Engineer: The target is a ubiquitin-like domain-containing protein from Bacteroidota, possibly just one domain of it, and the binder is a nanobody.

Target sequence: MKKEKITIKVLIENDRIYVDDYNANQKVQVIVNKTLANLNITAEGRELRHEDGEPITDFSKTIEEANIQDGECLRFVKKSTKPDRDKGFA

Starting nanobody: QVQLQESGGGLVQAGGSLRLSCAASGRTDSISYMGWFRQAPGKEREFVATVVLSSGITVYADFVKGRFTLSRDNAKNMVYLQMNSLKPEDTAVYYCGAAPRGGVITDPSSIAYWGQGTQVTVSS

Folding the sequences together gives this model.
Amino acid sequence: MKKEKITIKVLIENDRIYVDDYNANQKVQVIVNKTLANLNITAEGRELRHEDGEPITDFSKTIEEANIQDGECLRFVKKSTKPDRDKGFA
Amino acid sequence: QVQLQESGGGLVQAGGSLRLSCAASGRTDSISYMGWFRQAPGKEREFVATVVLSSGITVYADFVKGRFTLSRDNAKNMVYLQMNSLKPEDTAVYYCGAAPRGGVITDPSSIAYWGQGTQVTVSS
């Protein structure tokens, strides 16, 4: 079976990028798993987004179904975690 | 099976400029990104700038702050680092690095091929 290979980049922080090749019929979860393993980190508190910022929330979709383009730089960054310091309690 | 050759290092006064070059030869079709790392005496090798060869996306370390520009010439298998507004703290051996697919392009541990390094010395 011939496989269509694409290159996908994952930006973790403003200065770190994981790069690998994938088949378009692989699940998005494969991108996440490889990124986590190579960084020795967990998925806790992170979200995946397209280069344009659109969220990717269903990792069970294939790369093709998620409309991830060859050469695209996805963002896999921590969600906002600022604590709510303005409690308003008396 | 990839060889990297740096050139362009030297001694320069603070505020000056240098242009580093890195030529790749051998099995260059196996590399996915190339870039520059540096190592000052007594410190670990640190990321400076890397370009993803397929997309042209370039990533710079925060300390660069627009002073350095990485460019590529894929036809010649070359990358260039233009270093402007040099400071004494930029003094280091600068290494060209390259890696195949499947790595964190900003981390030295992901680099598969290194050049010999070129010394950059910035005097006050």
């Amino acid at each position: 079976m011939k496989k269509e290979k694409i290159t996908i980049k994952v930006l973790i922080e403003n200065d770190r990028i994981y790069v690998d090749d994938y088949n378009a019929n692989q699940k998005v979860q494969v991108i996440v798993n490889k990124t986590l393993a190579n960084l020795n980190i967990t998925a806790e508190g992170r979200e995946l987004r397209h280069e344009d910022g659109e969220p990717i929330t269903d990792f069970s979709k294939t790369i093709e179904e998620a409309n991830i383009q060859d050469g695209e730089c996805l963002r896999f960054v921590k969600k906002s975690t600022k604590p709510d310091r303005d409690k308003g309690f008396a | 099976q990839v060889q990297l050759q740096e050139s362009g290092g030297g001694l320069v006064q603070a505020g000056g400029s240098l242009r580093l070059s890195c030529a790749a030869s051998g099995r260059t079709d196996s590399i996915s990104y190339m870039g520059w790392f540096r190592q000052a005496p007594g410190k670990e090798r640190e990321f400076v700038a890397t370009v993803v060869l397929s997309s042209g996306i370039t990533v710079y370390a925060d300390f660069v702050k627009g002073r350095f520009t990485l460019s590529r010439d894929n036809a010649k298998n070359m990358v260039y680092l233009q270093m402007n507004s040099l400071k004494p703290e930029d003094t280091a051996v600068y290494y060209c690095g390259a890696a195949p697919r499947g790595g964190v392009i900003t981390d030295p541990s992901s680099i598969a091929y290194w050049g010999q390094g070129t010394q950059v010395t910035v005097s006050s």

Where is the site?

Analyst: Mainly on the target's strands, around Lys5 to Lys9 and Asp15 to Asp21, with helix residues Asn38 and Leu39 alongside. Every structure and binding outcome here comes from computation, not experiment. Nanobody numbering is sequential along the chain.

Engineer: The first step is S32F in CDR1, where the nanobody's Ser32 has no steady target contact. What happens?

Analyst: Predicted binding is greatly improved. Phe32 lies against the target's Val19, Asp20 and Asp21, probably covering surface that serine cannot reach. It is carried forward.

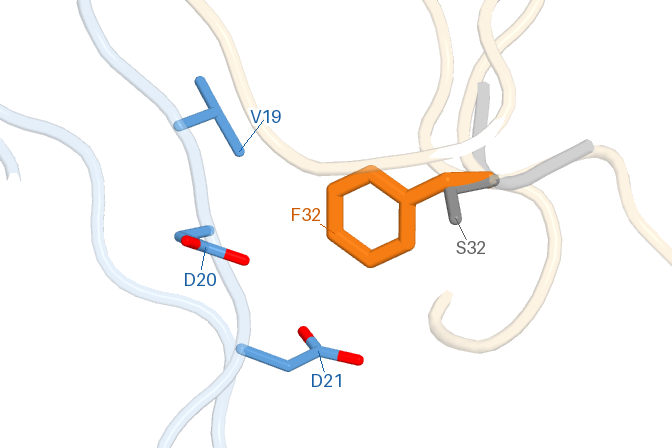
S32F beside target Val19, Asp20 and Asp21, with the old side chain gray, the new one orange and target residues blue. In every panel, a dashed line is a polar contact in that particular model; only those that persist from model to model count as bonds in the text.

Engineer: In CDR3, Gly103 makes a backbone-to-backbone hydrogen bond with the target's Val19. What about G103S?

Analyst: That is predicted to destabilize the complex severely. Ser103 only grazes Tyr18, and both its backbone bond and that of the nanobody's Ile105 to target Ile17 disappear. New contacts with Val19 elsewhere don't compensate. The loop may need glycine's small size or flexibility.

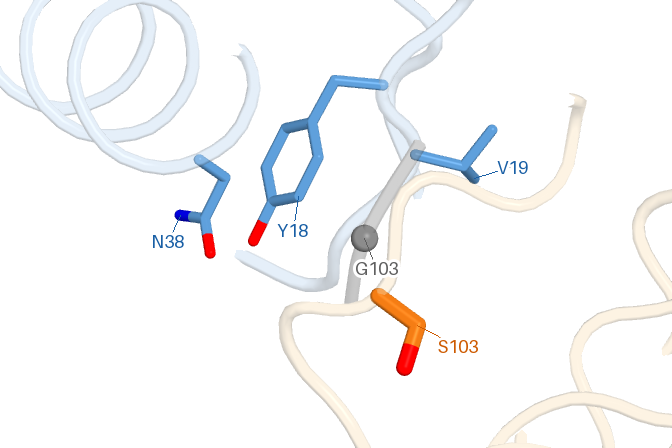
G103S with target Tyr18, Val19 and Asn38.

Engineer: And F32K, replacing the ring that rests on Val19, Asp20 and Asp21?

Analyst: Predicted binding is reduced, so Phe32 stays. Lys32 forms salt bridges with both aspartates, but exposed charge pairs probably repay less than the ring's packing.

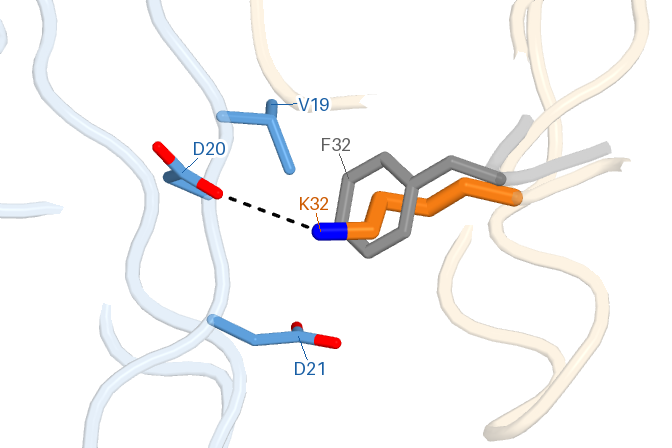
F32K with target Val19, Asp20 and Asp21.

Engineer: What does G103I do, where glycine bonds to Val19's backbone?

Analyst: It is computed to be highly unfavorable. Ile103 loses that bond and scarcely reaches Tyr18. A branched side chain likely keeps the loop from settling against the strand.

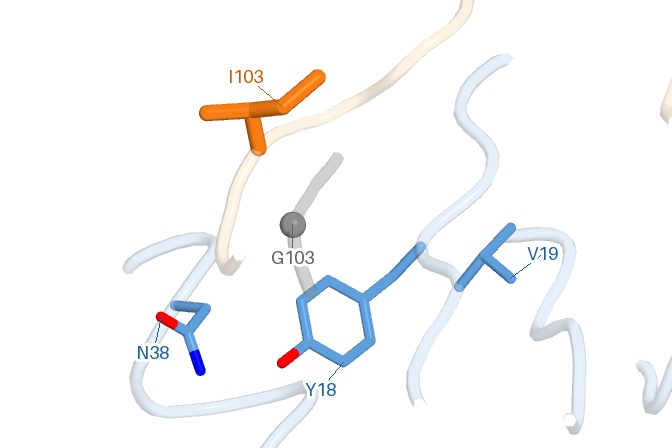
G103I with target Tyr18, Val19 and Asn38.

Engineer: Neighboring Gly102 only brushes the target's Tyr18, Val19, Asp20 and Asn38. How does G102D fare?

Analyst: It is predicted to impair binding heavily. No reliable pose emerges, so the contacts can't explain it. Crowding, or repulsion from Asp20, is only a guess.

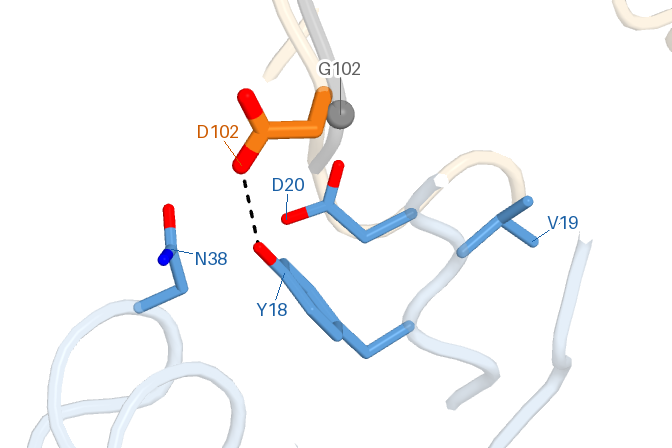
G102D with target Tyr18, Val19, Asp20 and Asn38.

Engineer: Asp107 in CDR3 forms a salt bridge with the target's Arg16. What about D107Y?

Analyst: Against the best design so far, predicted binding is reduced. Tyr107 packs against Arg16 instead, and its bulky ring may fit this spot poorly.

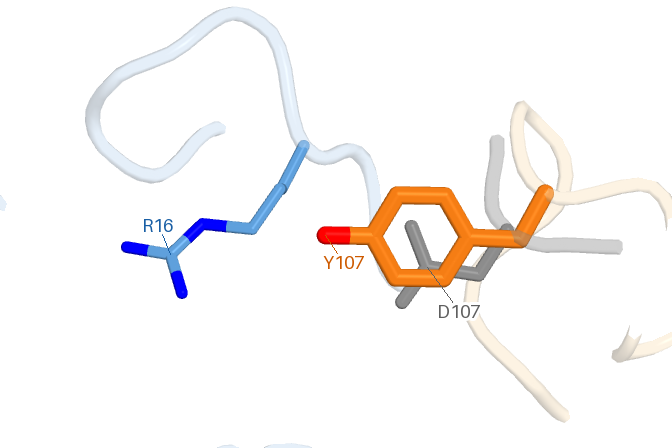
D107Y with target Arg16.

Engineer: In CDR2, Ser54 hardly touches the target's Asp21. What does S54R bring?

Analyst: It is predicted to stabilize the complex substantially and joins Phe32 in the best design so far. Arg54 pairs with Asp21, hydrogen-bonds to Thr7 and lies along Lys5. Its length and charged tip probably let it span both strands.

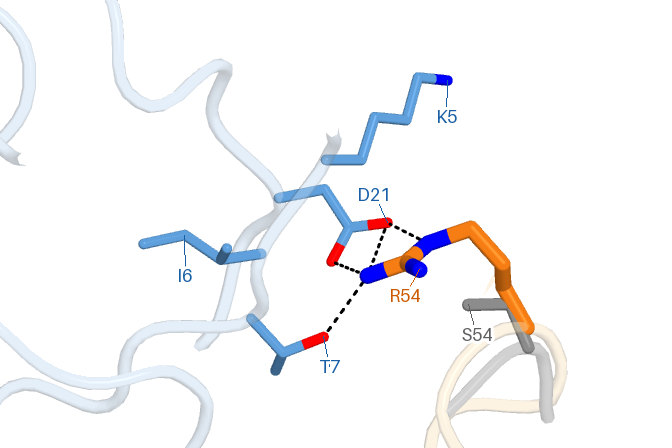
S54R with target Lys5, Ile6, Thr7 and Asp21.

Engineer: Next is D107L, replacing the aspartate that pairs with Arg16.

Analyst: Predicted binding is essentially unchanged, and Asp107 stays. Leu107 makes no lasting target contact, which suggests the salt bridge contributes little and its loss alone doesn't explain tyrosine's result.

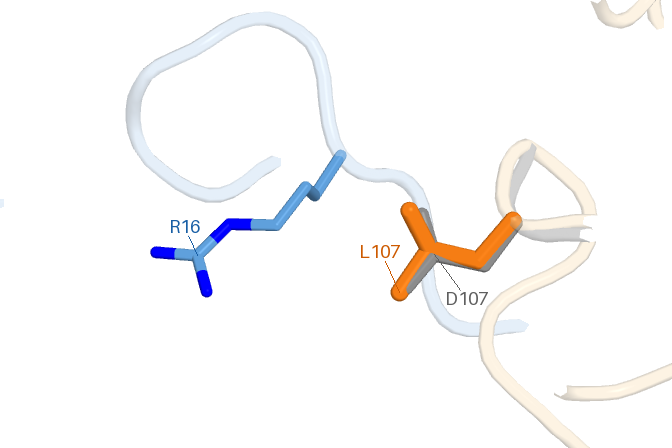
D107L with target Arg16.

Engineer: What about G102Q, at the glycine that skims Tyr18, Val19, Asp20 and Asn38?

Analyst: The replacement is computed to be unfavorable, although Gln102 packs against Tyr18 and Asp20. Since a neutral side chain also costs something, the loop probably prefers glycine's shape here.

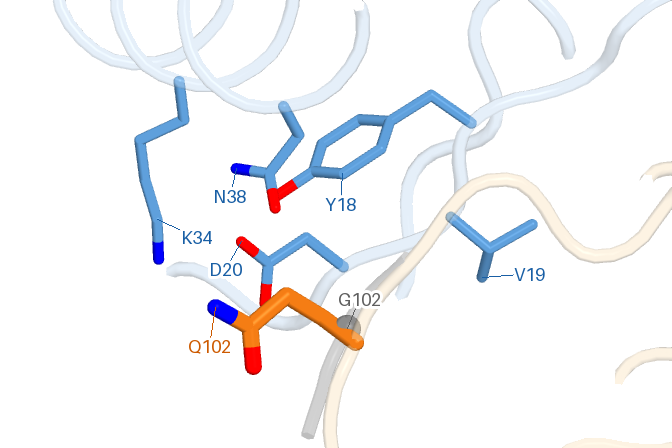
G102Q with target Tyr18, Val19, Asp20, Lys34 and Asn38.

Engineer: Val59 in CDR2 rests against the target's Lys9. How does V59T compare?

Analyst: It is predicted to improve binding and is kept. Thr59 hydrogen-bonds to Lys9, as does the backbone of the nanobody's Thr58, while Ile57 loses its contact there. A hydroxyl on a valine-sized side chain likely suits the lysine's charged tip.

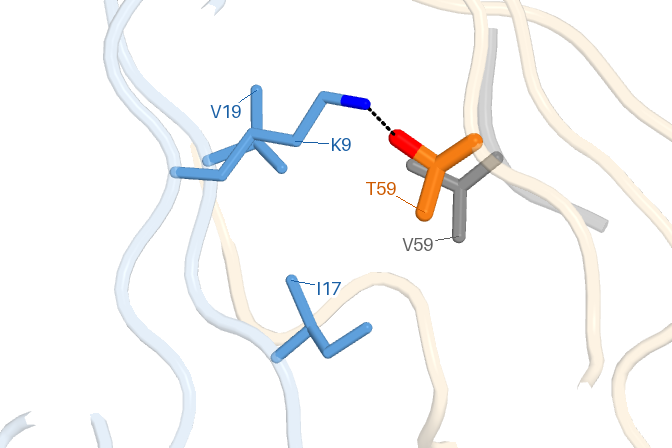
V59T with target Lys9, Ile17 and Val19.

Engineer: And G103W, at the glycine bonded to Val19's backbone?

Analyst: Predicted binding is sharply reduced. Trp103 retains the bond, so the contacts don't readily explain the drop. With serine, isoleucine and tryptophan all costly, I infer that the position needs glycine's compactness or backbone freedom.

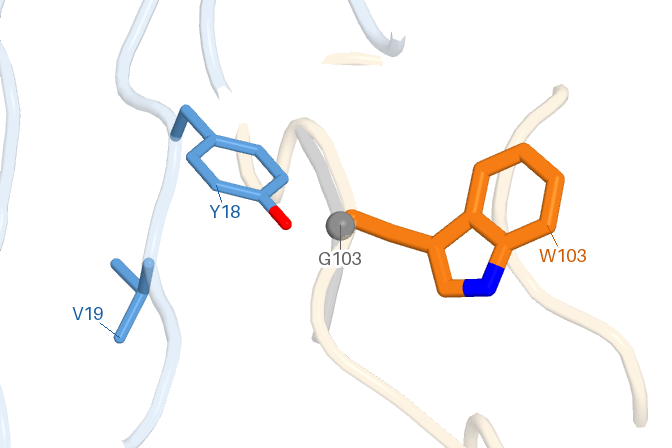
G103W with target Tyr18 and Val19.

Engineer: Val104 in CDR3 sits against the target's Leu39. What does V104I do?

Analyst: It leaves predicted binding about the same, so valine remains. Ile104 meets the same leucine, and the extra carbon apparently adds little.

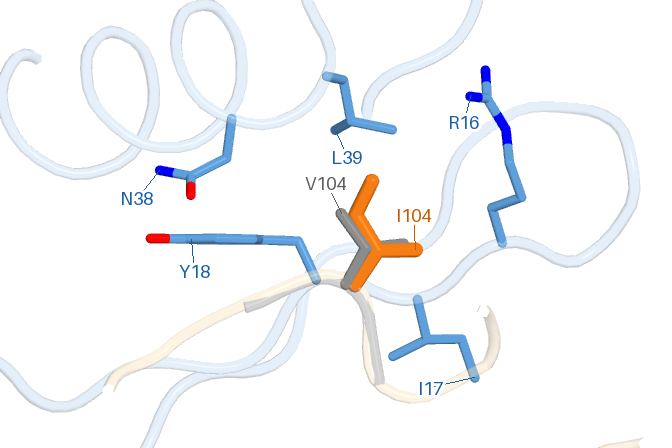
V104I with target Arg16, Ile17, Tyr18, Asn38 and Leu39.

Engineer: Phe32 now lies against Asp20 and Asp21. What about F32Y?

Analyst: Predicted binding is effectively unchanged, and Phe32 is retained. Tyr32 keeps the packing and adds hydrogen bonds to Asp21's side chain and backbone. These may merely replace bonds to water, leaving the ring to do the work.

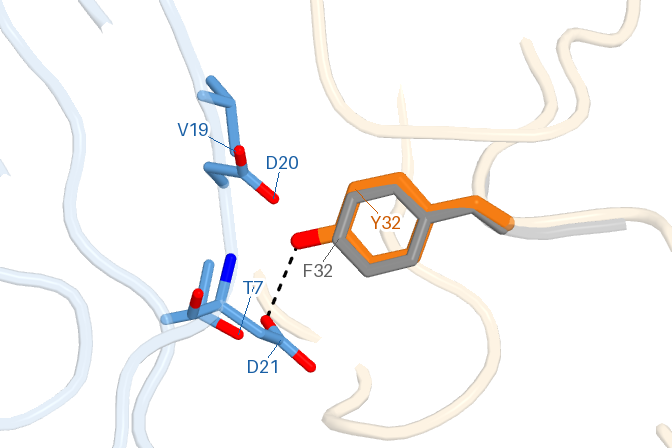
F32Y with target Thr7, Val19, Asp20 and Asp21.

Engineer: Thr106 in CDR3 packs against the target's Arg16 and Ile17 and hydrogen-bonds to Ile17's backbone. How does T106W fare?

Analyst: It is predicted to destabilize the complex. Trp106 lies against Asp15 and Arg16 but gives up Ile17. The small threonine's hydroxyl probably fastens the loop to the strand better.

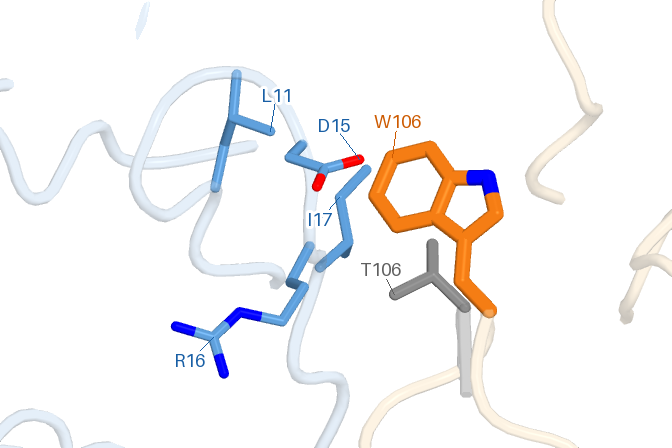
T106W with target Leu11, Asp15, Arg16 and Ile17.

Engineer: What about R54S, restoring serine where arginine reaches Lys5, Thr7 and Asp21?

Analyst: The reversal is predicted to impair binding, so Arg54 stays. Ser54 manages a hydrogen bond to Asp21 but loses the other contacts, supporting the idea that reach and charge matter.

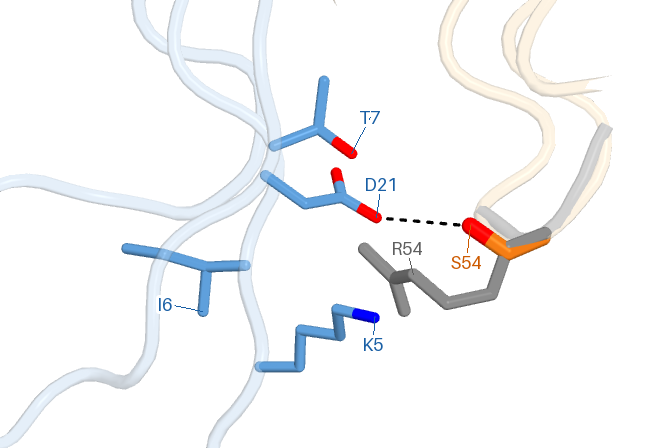
R54S with target Lys5, Ile6, Thr7 and Asp21.

Engineer: In the best design so far, Asp107 only grazes Arg16. What does D107E do?

Analyst: Predicted binding is virtually unchanged, and the replacement isn't kept. Glu107 forms a salt bridge with Arg16, while the nanobody's Thr106 loses its packing there. Again, this charge pair seems to matter little.

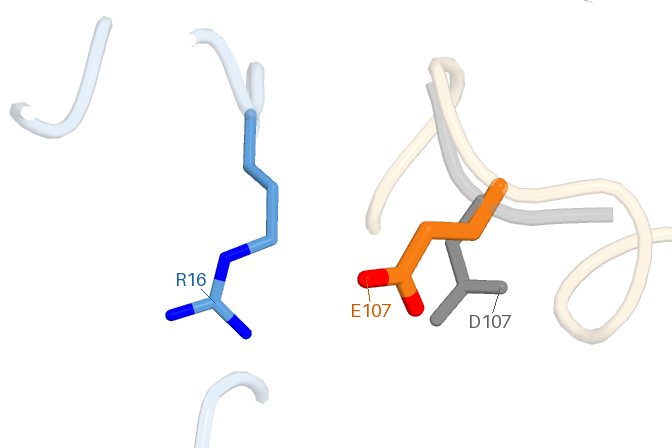
D107E with target Arg16.

Engineer: Which design is best overall?

Analyst: The one carrying S32F, S54R and V59T. Its predicted binding is greatly improved over the start, and its interface is modelled with confidence.

Final sequence: QVQLQESGGGLVQAGGSLRLSCAASGRTDSIFYMGWFRQAPGKEREFVATVVLRSGITTYADFVKGRFTLSRDNAKNMVYLQMNSLKPEDTAVYYCGAAPRGGVITDPSSIAYWGQGTQVTVSS

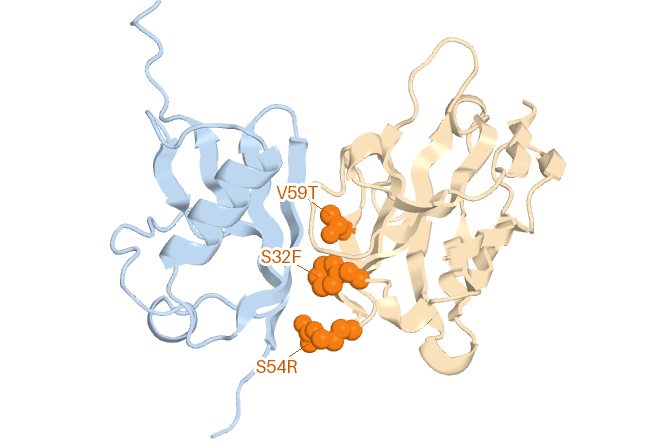
The final complex, with the target pale blue, the nanobody pale orange and side chains that differ from the start as orange spheres.

Engineer: So what does this target want from a binder?

Analyst: The predictions favor a CDR3 that pairs with the target's strand, with Gly103 and Ile105 making backbone bonds to Val19 and Ile17. Small, polar Thr106 also holds Ile17, and valine or isoleucine at 104 meets Leu39. Around that core, they favor an aromatic ring at nanobody position 32 against Asp20 and Asp21, arginine at 54 reaching Lys5, Thr7 and Asp21, and threonine at 59 bonding to Lys9.

They disfavor replacing Gly102 or Gly103, putting large rings at 106 or 107, and trading the ring at 32 for lysine. A salt bridge to the target's Arg16 appears optional, so an added polar contact need not mean better predicted binding.